Scientist: The nanobody covers a surface of helix, strand and loops on a UspA-like universal stress protein from Natrialbaceae.

The target sequence is: MSFNTILIGIGPGDRDRMTRLASETIDVAKPTGATIVLLQVFSADEFDDTARKLEFDPSEEDVDADVVARRNMTIHEFIEKFEQAGVDYTIRGEIGKAEEEIVRVAESIDADRVFVGGRNRSPTGKAVFGSVSQAVMLSSPCPVTFVRHELDD

The starting binder is: DVQLVESGGGSVQAGGSLRLSCAASGRTLSLITMAWFRQAPGKEREFVVAISLILGTASYADSVKGRFTISVDNAKDTVYLQMNSLKPEDTAVYYCAAGPLYSKYSESYDYWGLGTQVTVSS

The predicted pose of the binder on its target:
């Protein structure tokens, strides 16, 4: 089986907690030669806030989710790791519900694997899946790898 | 819709230096990478260097590492390739490439310049 394209799906609110997601995805992409598509899904509010922090007018026609995603500082640590590892990558942005947009983009790019991550522990320490990752696992057009963030409280 | 224009090619003796430039125009906000490839007569086009327009970091082919340096104008629409300690095997047409994909593979780039000749005599 060959891997040509791997999708990493990142939803609103969890970007800083997915530090292992990049390294696990690189471990697959590097030996296979697959291209990593890093997808950021913004809520409408998050898109507006991020665009304004970057000094874009989000109502301008040429400012879309891809432009904002590429300039978003929160992903720079991920792409630094991609570049250091010598893997191919690109960056996509979408506005909408994370689980819906991740599945839709996976279909549109013909992804061979989707990576999602997140905390899988409740405040009481029980293992739970977040609603976004659970929905992606049930609806994805291709295999899904869930990357658990380990807690060091 | 991006246009790339190379300049700075020419002839030099081995051990010499040249500086290439590549100016991008058009829809440059779509770009995340600019790169240089080269093609010697009768050979496949080969990767020389890529620079991230997001981070400003560069990845070099082993054959040029330590001799070539890429840099980006502050406006991020022009890249320069400083080529030092040139060797006869560096003789090639040098092509600027750009795209929304960070890659060392030529087939991953959407936009190409027409190329500039570099000739290194022994």
């Amino acid at each position: 089986m060959s891997f040509n394209t791997i999708l990493i799906g990142i939803g609103p609110g969890d970007r800083d907690r997915m530090t292992r997601l990049a390294s696990e995805t690189i471990d697959v992409a590097k030996p296979t030669g697959a291209t990593i598509v890093l997808l950021q899904v913004f809520s409408a509010d998050e898109f507006d806030d991020t665009a304004r922090k970057l000094e874009f007018d989000p109502s301008e026609e040429d400012v879309d989710a891809d432009v904002v995603a590429r300039r978003n500082m929160t992903i720079h640590e991920f792409i630094e790791k991609f570049e250091q590892a010598g893997v191919d990558y690109t960056i996509r942005g979408e506005i909408g519900k994370a689980e819906e947009e991740i599945v839709r983009v996976a279909e549109s790019i013909d992804a061979d694997r989707v990576f999602v991550g997140g905390r899988n522990r409740s405040p009481t320490g029980k293992a739970v899946f977040g609603s976004v990752s659970q929905a992606v696992m049930l609806s994805s057009p291709c295999p899904v790898t869930f990357v658990r963030h380990e807690l060091d409280d | 819709d991006v246009q790339l224009v190379e300049s700075g090619g020419g002839s030099v003796q081995a051990g010499g230096s040249l500086r290439l430039s590549c100016a991008a125009s058009g829809r440059t906000l779509s770009l995340i990478t600019m790169a240089w490839f080269r093609q010697a007569p009768g050979k496949e086009r080969e990767f020389v260097v890529a620079i991230s327009l997001i981070l400003g970091t560069a990845s070099y082919a082993d054959s040029v590492k330590g001799r070539f340096t890429i840099s980006v104008d502050n406006a991020k629409d022009t890249v320069y390739l400083q080529m030092n300690s040139l060797k006869p095997e560096d003789t090639a047409v040098y092509y600027c490439a750009a795209g929304p994909l960070y890659s060392k593979y030529s087939e991953s780039y959407d936009y190409w310049g027409l190329g500039t000749q570099v000739t290194v005599s022994s």

How do they meet?

Colleague: Binder Ile54 and Leu55 lie against the target helix bearing His76 and Ile79, while binder Tyr102 pairs backbones with target Tyr89 in a strand. Numbering is sequential along each chain, not an antibody scheme. All structures and changes in binding here are computed, not measured.

Scientist: Each step mutates the incumbent, the best binder so far. What does serine 108 to valine do?

Colleague: Predicted binding is weaker. Ser108 grazes target Asp88, whereas valine finds no lasting partner, and binder Leu101 loses contact with target Tyr89. A nonpolar group probably suits this acidic neighborhood poorly.

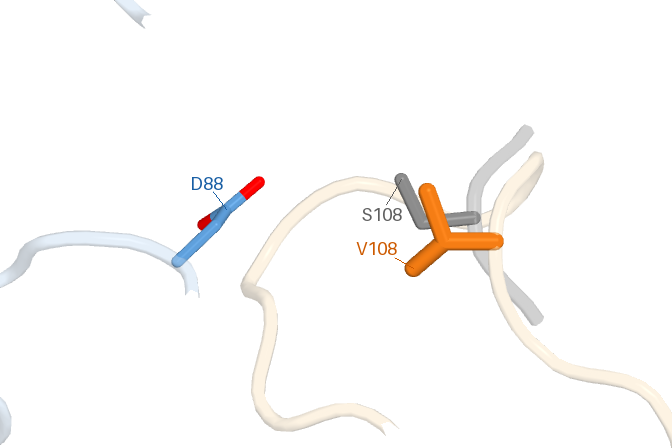
Serine 108 to valine near target Asp88, with the old side chain gray, the new one orange and target residues blue. The close-ups each come from a single predicted structure, whose polar contacts are dashed; the text follows the consensus of the predictions, so the two can differ.

Scientist: What about isoleucine 32 to glutamine with leucine 55 to histidine?

Colleague: Predicted binding is about level, so the incumbent stays. Position 32 trades packing against target Arg70 and Tyr89 for a hydrogen bond to Tyr89. Of leucine's target neighbors, His76, Ile79 and Glu80, histidine keeps only Ile79. Binder Ser52 also loses its hydrogen bond to target Glu83. Gains and losses may cancel.

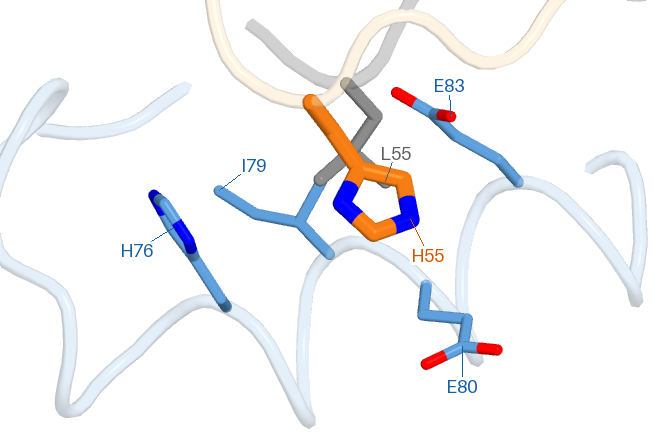
Leucine 55 to histidine, with target His76, Ile79, Glu80 and Glu83.

Scientist: And serine 30 to aspartate?

Colleague: That is expected to help, and it is kept. The backbone hydrogen bond to target Arg70 remains, and the new carboxylate adds a salt bridge to that arginine, a likely source of the gain. Binder Arg27 also picks up contacts with target Asp62, including a salt bridge.

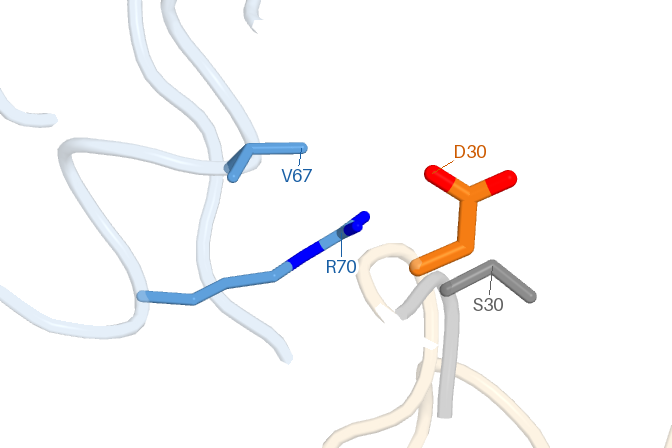
Serine 30 to aspartate, with target Val67 and Arg70.

Scientist: How do isoleucine 54 to tryptophan and threonine 57 to asparagine fare together?

Colleague: They are far inferior by the score. In the incumbent, Ile54 nestles against target Arg70, His76 and Ile79, and binder Thr57 hydrogen-bonds to target Glu83. The variant cannot be placed reliably, and this step alone cannot divide the blame.

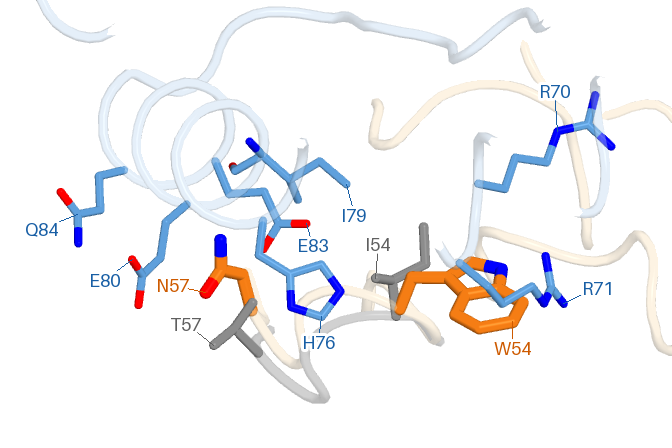
Isoleucine 54 to tryptophan and threonine 57 to asparagine, overlaid on the earlier pose near target Arg70, His76, Ile79 and Glu83.

Scientist: What of proline 100 to lysine with tyrosine 102 to phenylalanine?

Colleague: The pair is expected to hurt. Both positions keep their contacts, but the lysine sits near target Arg70, so repulsion is plausible, although neither mutation is tested alone. Binder Arg27 also loses its hydrogen bond to the backbone of target Asp62 and its salt bridge to target Asp64.

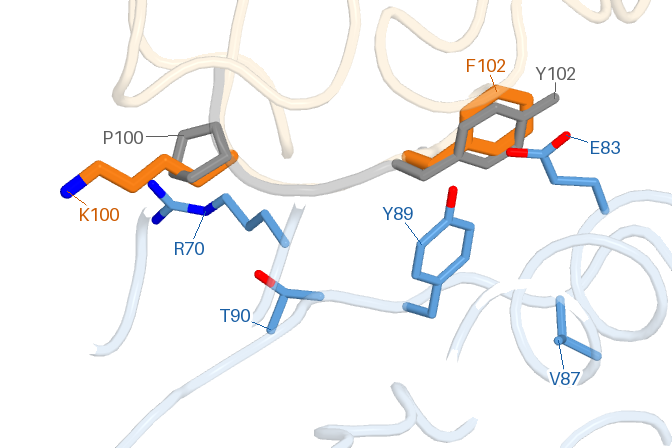
Proline 100 to lysine and tyrosine 102 to phenylalanine, with target Arg70, Glu83, Tyr89 and Thr90.

Scientist: And serine 103 to asparagine?

Colleague: Predicted binding is much weaker, with no dependable arrangement of the complex. Serine hydrogen-bonds to target Asp88, and the larger amide may not fit where that hydroxyl does.

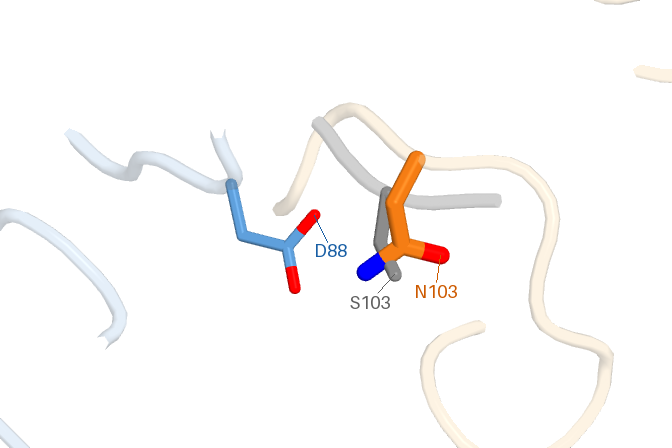
Serine 103 to asparagine, beside target Asp88.

Scientist: What happens with threonine 57 to tyrosine?

Colleague: It is expected to hurt greatly, and the binder's placement becomes uncertain. Tyrosine has a hydroxyl too, but probably holds it too far out to reproduce threonine's hydrogen bond with target Glu83.

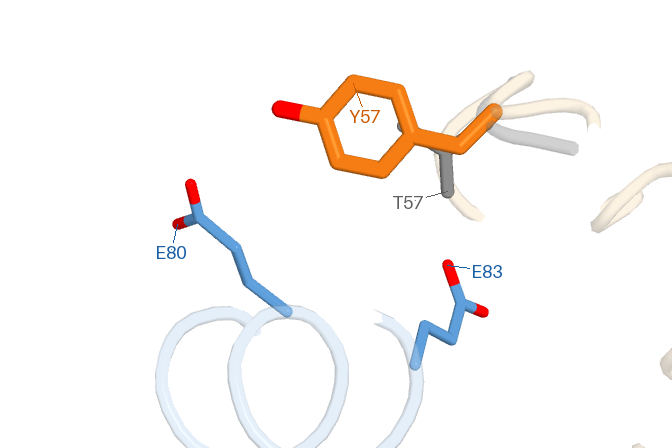
Threonine 57 to tyrosine, with target Glu80 and Glu83.

Scientist: And threonine 57 to alanine?

Colleague: This is also far inferior by the score, again without a trustworthy placement. Alanine has no hydroxyl to offer target Glu83. Since small and large replacements both suffer, the lost hydrogen bond is a likelier explanation than crowding alone.

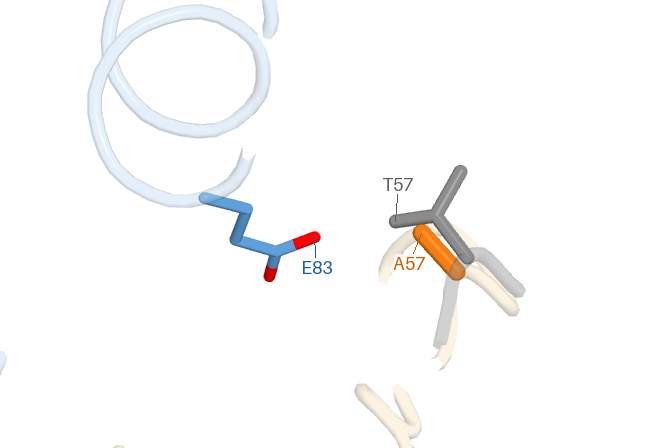
Threonine 57 to alanine, beside target Glu83.

Scientist: How about isoleucine 54 to glutamine?

Colleague: Predicted binding is far weaker, and the new contacts cannot be read with confidence. Isoleucine's compact hydrocarbon presumably fits against target Arg70, His76 and Ile79 better than a flexible, polar amide.

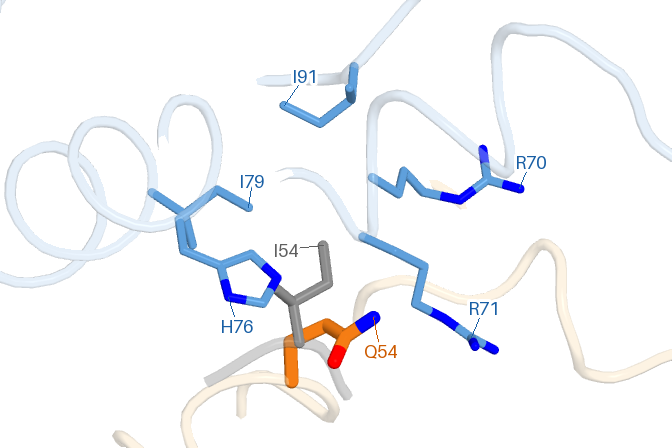
Isoleucine 54 to glutamine, with target Arg70, His76 and Ile79.

Scientist: What does leucine 101 to threonine do?

Colleague: It is superior by the score and joins Asp30 in the incumbent. Leucine rests on target Tyr89 and Thr90, while threonine only brushes those and target Thr35. Binder Ser103 gains packing against target Asp88, but the contacts do not clearly explain the improvement.

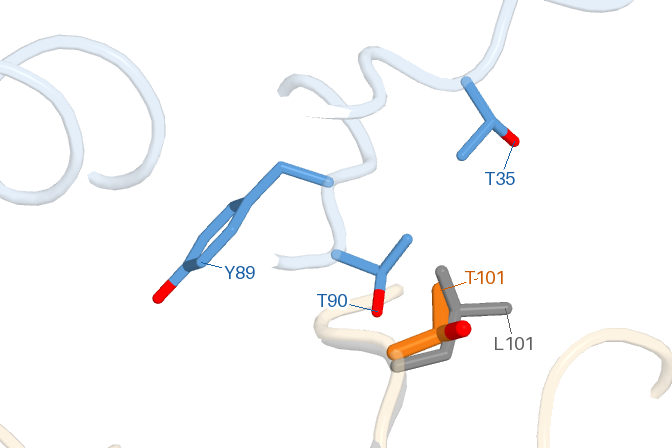
Leucine 101 to threonine, with target Thr35, Tyr89 and Thr90.

Scientist: And leucine 31 to tyrosine with leucine 55 to alanine?

Colleague: Together they are expected to hurt badly, and no convincing complex emerges. Leu31 only skims target Arg71, whereas binder Leu55 covers target His76, Ile79 and Glu80. Alanine may leave that helix bare, but the tyrosine could also be responsible.

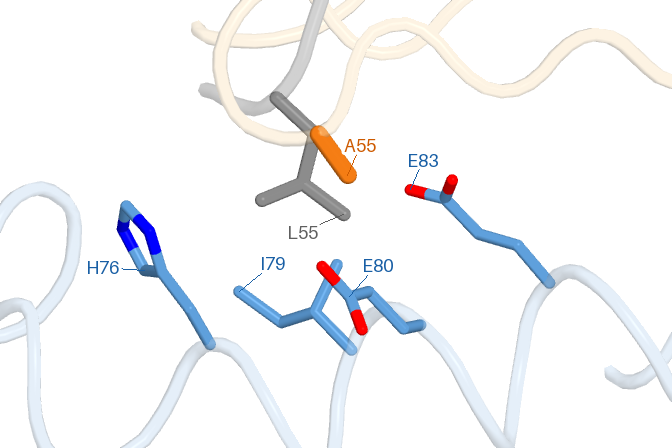
Leucine 55 to alanine, with target His76, Ile79, Glu80 and Glu83.

Scientist: What about serine 108 to lysine?

Colleague: Predicted binding is stronger, so lysine is carried forward. Where serine hardly reaches target Asp88, lysine forms a salt bridge with it and hydrogen-bonds to target Thr35. Length and positive charge seem to supply what valine could not.

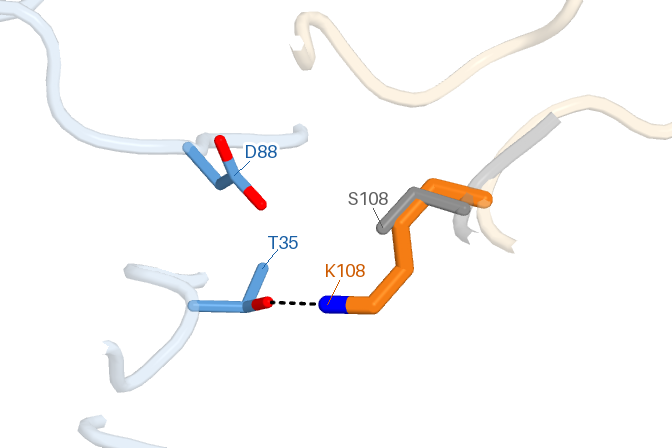
Serine 108 to lysine, with target Thr35 and Asp88.

Scientist: How does serine 52 to glycine with lysine 104 to leucine fare?

Colleague: The pair is superior by the score, and both enter the incumbent. Glycine gives up the hydrogen bond to target Glu83. Leucine, like lysine, lightly touches target Asp88, and also grazes target Gly86. Target Arg70 loses its backbone hydrogen bond with binder Asp30 and its packing with binder Ile54. These contacts leave the gain unexplained, and neither mutation can be credited alone.

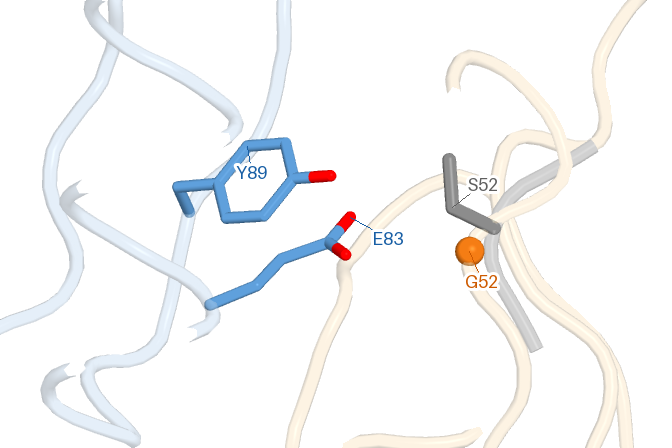
Serine 52 to glycine, with target Glu83 and Tyr89.

Scientist: And serine 59 to asparagine?

Colleague: Predicted binding is essentially unchanged, so serine stays. Asparagine turns a glancing contact with target Glu83 into a hydrogen bond to its backbone, which may merely replace a bond to water.

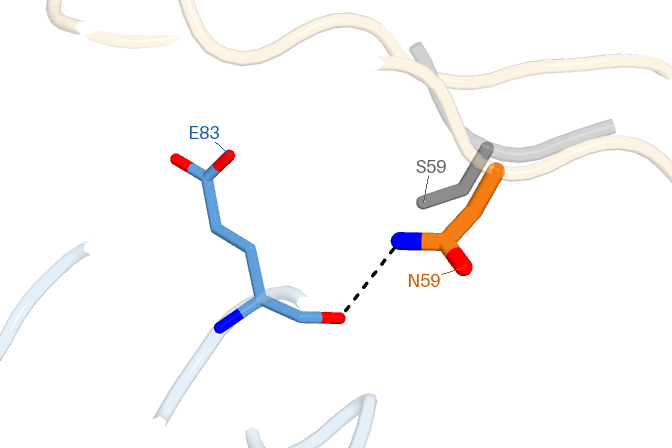
Serine 59 to asparagine, beside target Glu83.

Scientist: What of tyrosine 105 to arginine?

Colleague: It roughly ties by the score and is not adopted. Tyrosine scarcely meets target Asp88, while arginine forms a salt bridge there and hydrogen-bonds to the backbone of target Gly33. However, binder Leu29 loses its backbone hydrogen bond to target Arg71, perhaps offsetting the gain.

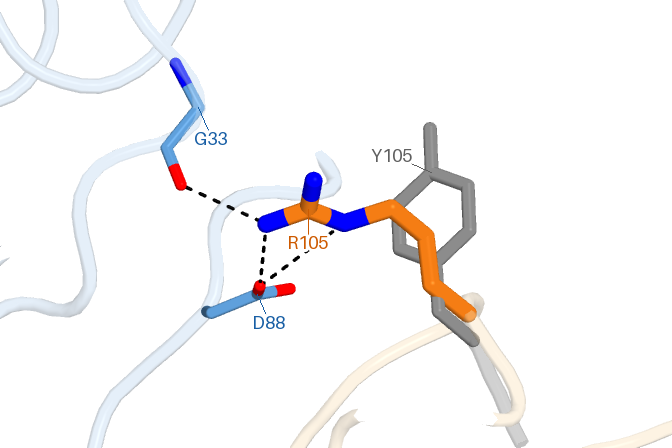
Tyrosine 105 to arginine, with target Gly33 and Asp88.

Scientist: And leucine 31 to glycine?

Colleague: Predicted binding is much weaker. Leucine's faint contact with target Arg71 disappears, and its neighbors change too. Binder Leu29 loses contacts with target Val67 and Arg71, and binder Asp30 loses its salt bridge to target Arg70, although that arginine regains the contacts it lost earlier. Leucine may support the loop's shape, which flexible glycine would loosen.

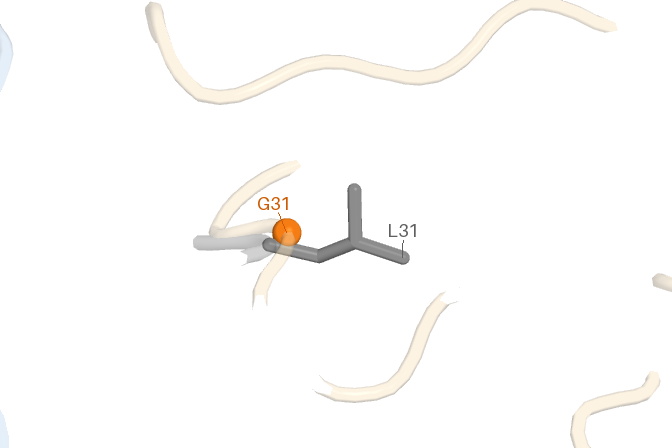
Leucine 31 to glycine, with no target residue near enough to draw.

Scientist: Which design is best overall?

Colleague: The one combining serine 30 to aspartate, serine 52 to glycine, leucine 101 to threonine, lysine 104 to leucine and serine 108 to lysine. Its predicted binding is far stronger than the starting design's, and its interface is modelled with confidence.

Its sequence is: DVQLVESGGGSVQAGGSLRLSCAASGRTLDLITMAWFRQAPGKEREFVVAIGLILGTASYADSVKGRFTISVDNAKDTVYLQMNSLKPEDTAVYYCAAGPTYSLYSEKYDYWGLGTQVTVSS

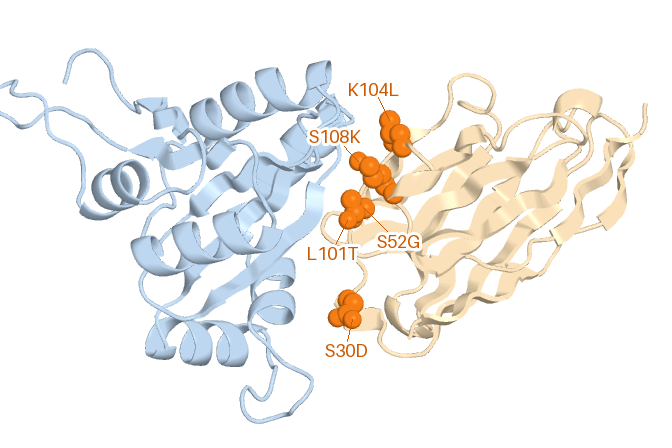
The final complex, with the target pale blue, the binder pale orange and side chains that differ from the start as orange spheres.

Scientist: So what does this target want from a binder?

Colleague: The predictions favor complementary charges around a packed center. In CDR1, binder Arg27 pairs with target Asp62 and Asp64, and binder Asp30 with target Arg70. In CDR3, binder Lys108 pairs with target Asp88.

For packing, they favor hydrophobic binder residues at 54 and 55 by the helix, with Leu29 against target Phe56 and Val67. Binder Tyr102 lays its ring against target Glu83 and Tyr89, and it and binder Pro100 hold the strand through backbone hydrogen bonds. Short hydroxyl side chains are preferred at binder positions 57 and 103, facing target Glu83 and Asp88 respectively.

They argue against replacing those hydroxyls, putting glutamine at binder position 54 or glycine at 31, and possibly bringing positive charge near target Arg70. Extra polar contacts, as at binder positions 59 and 105, do not necessarily make predicted binding stronger.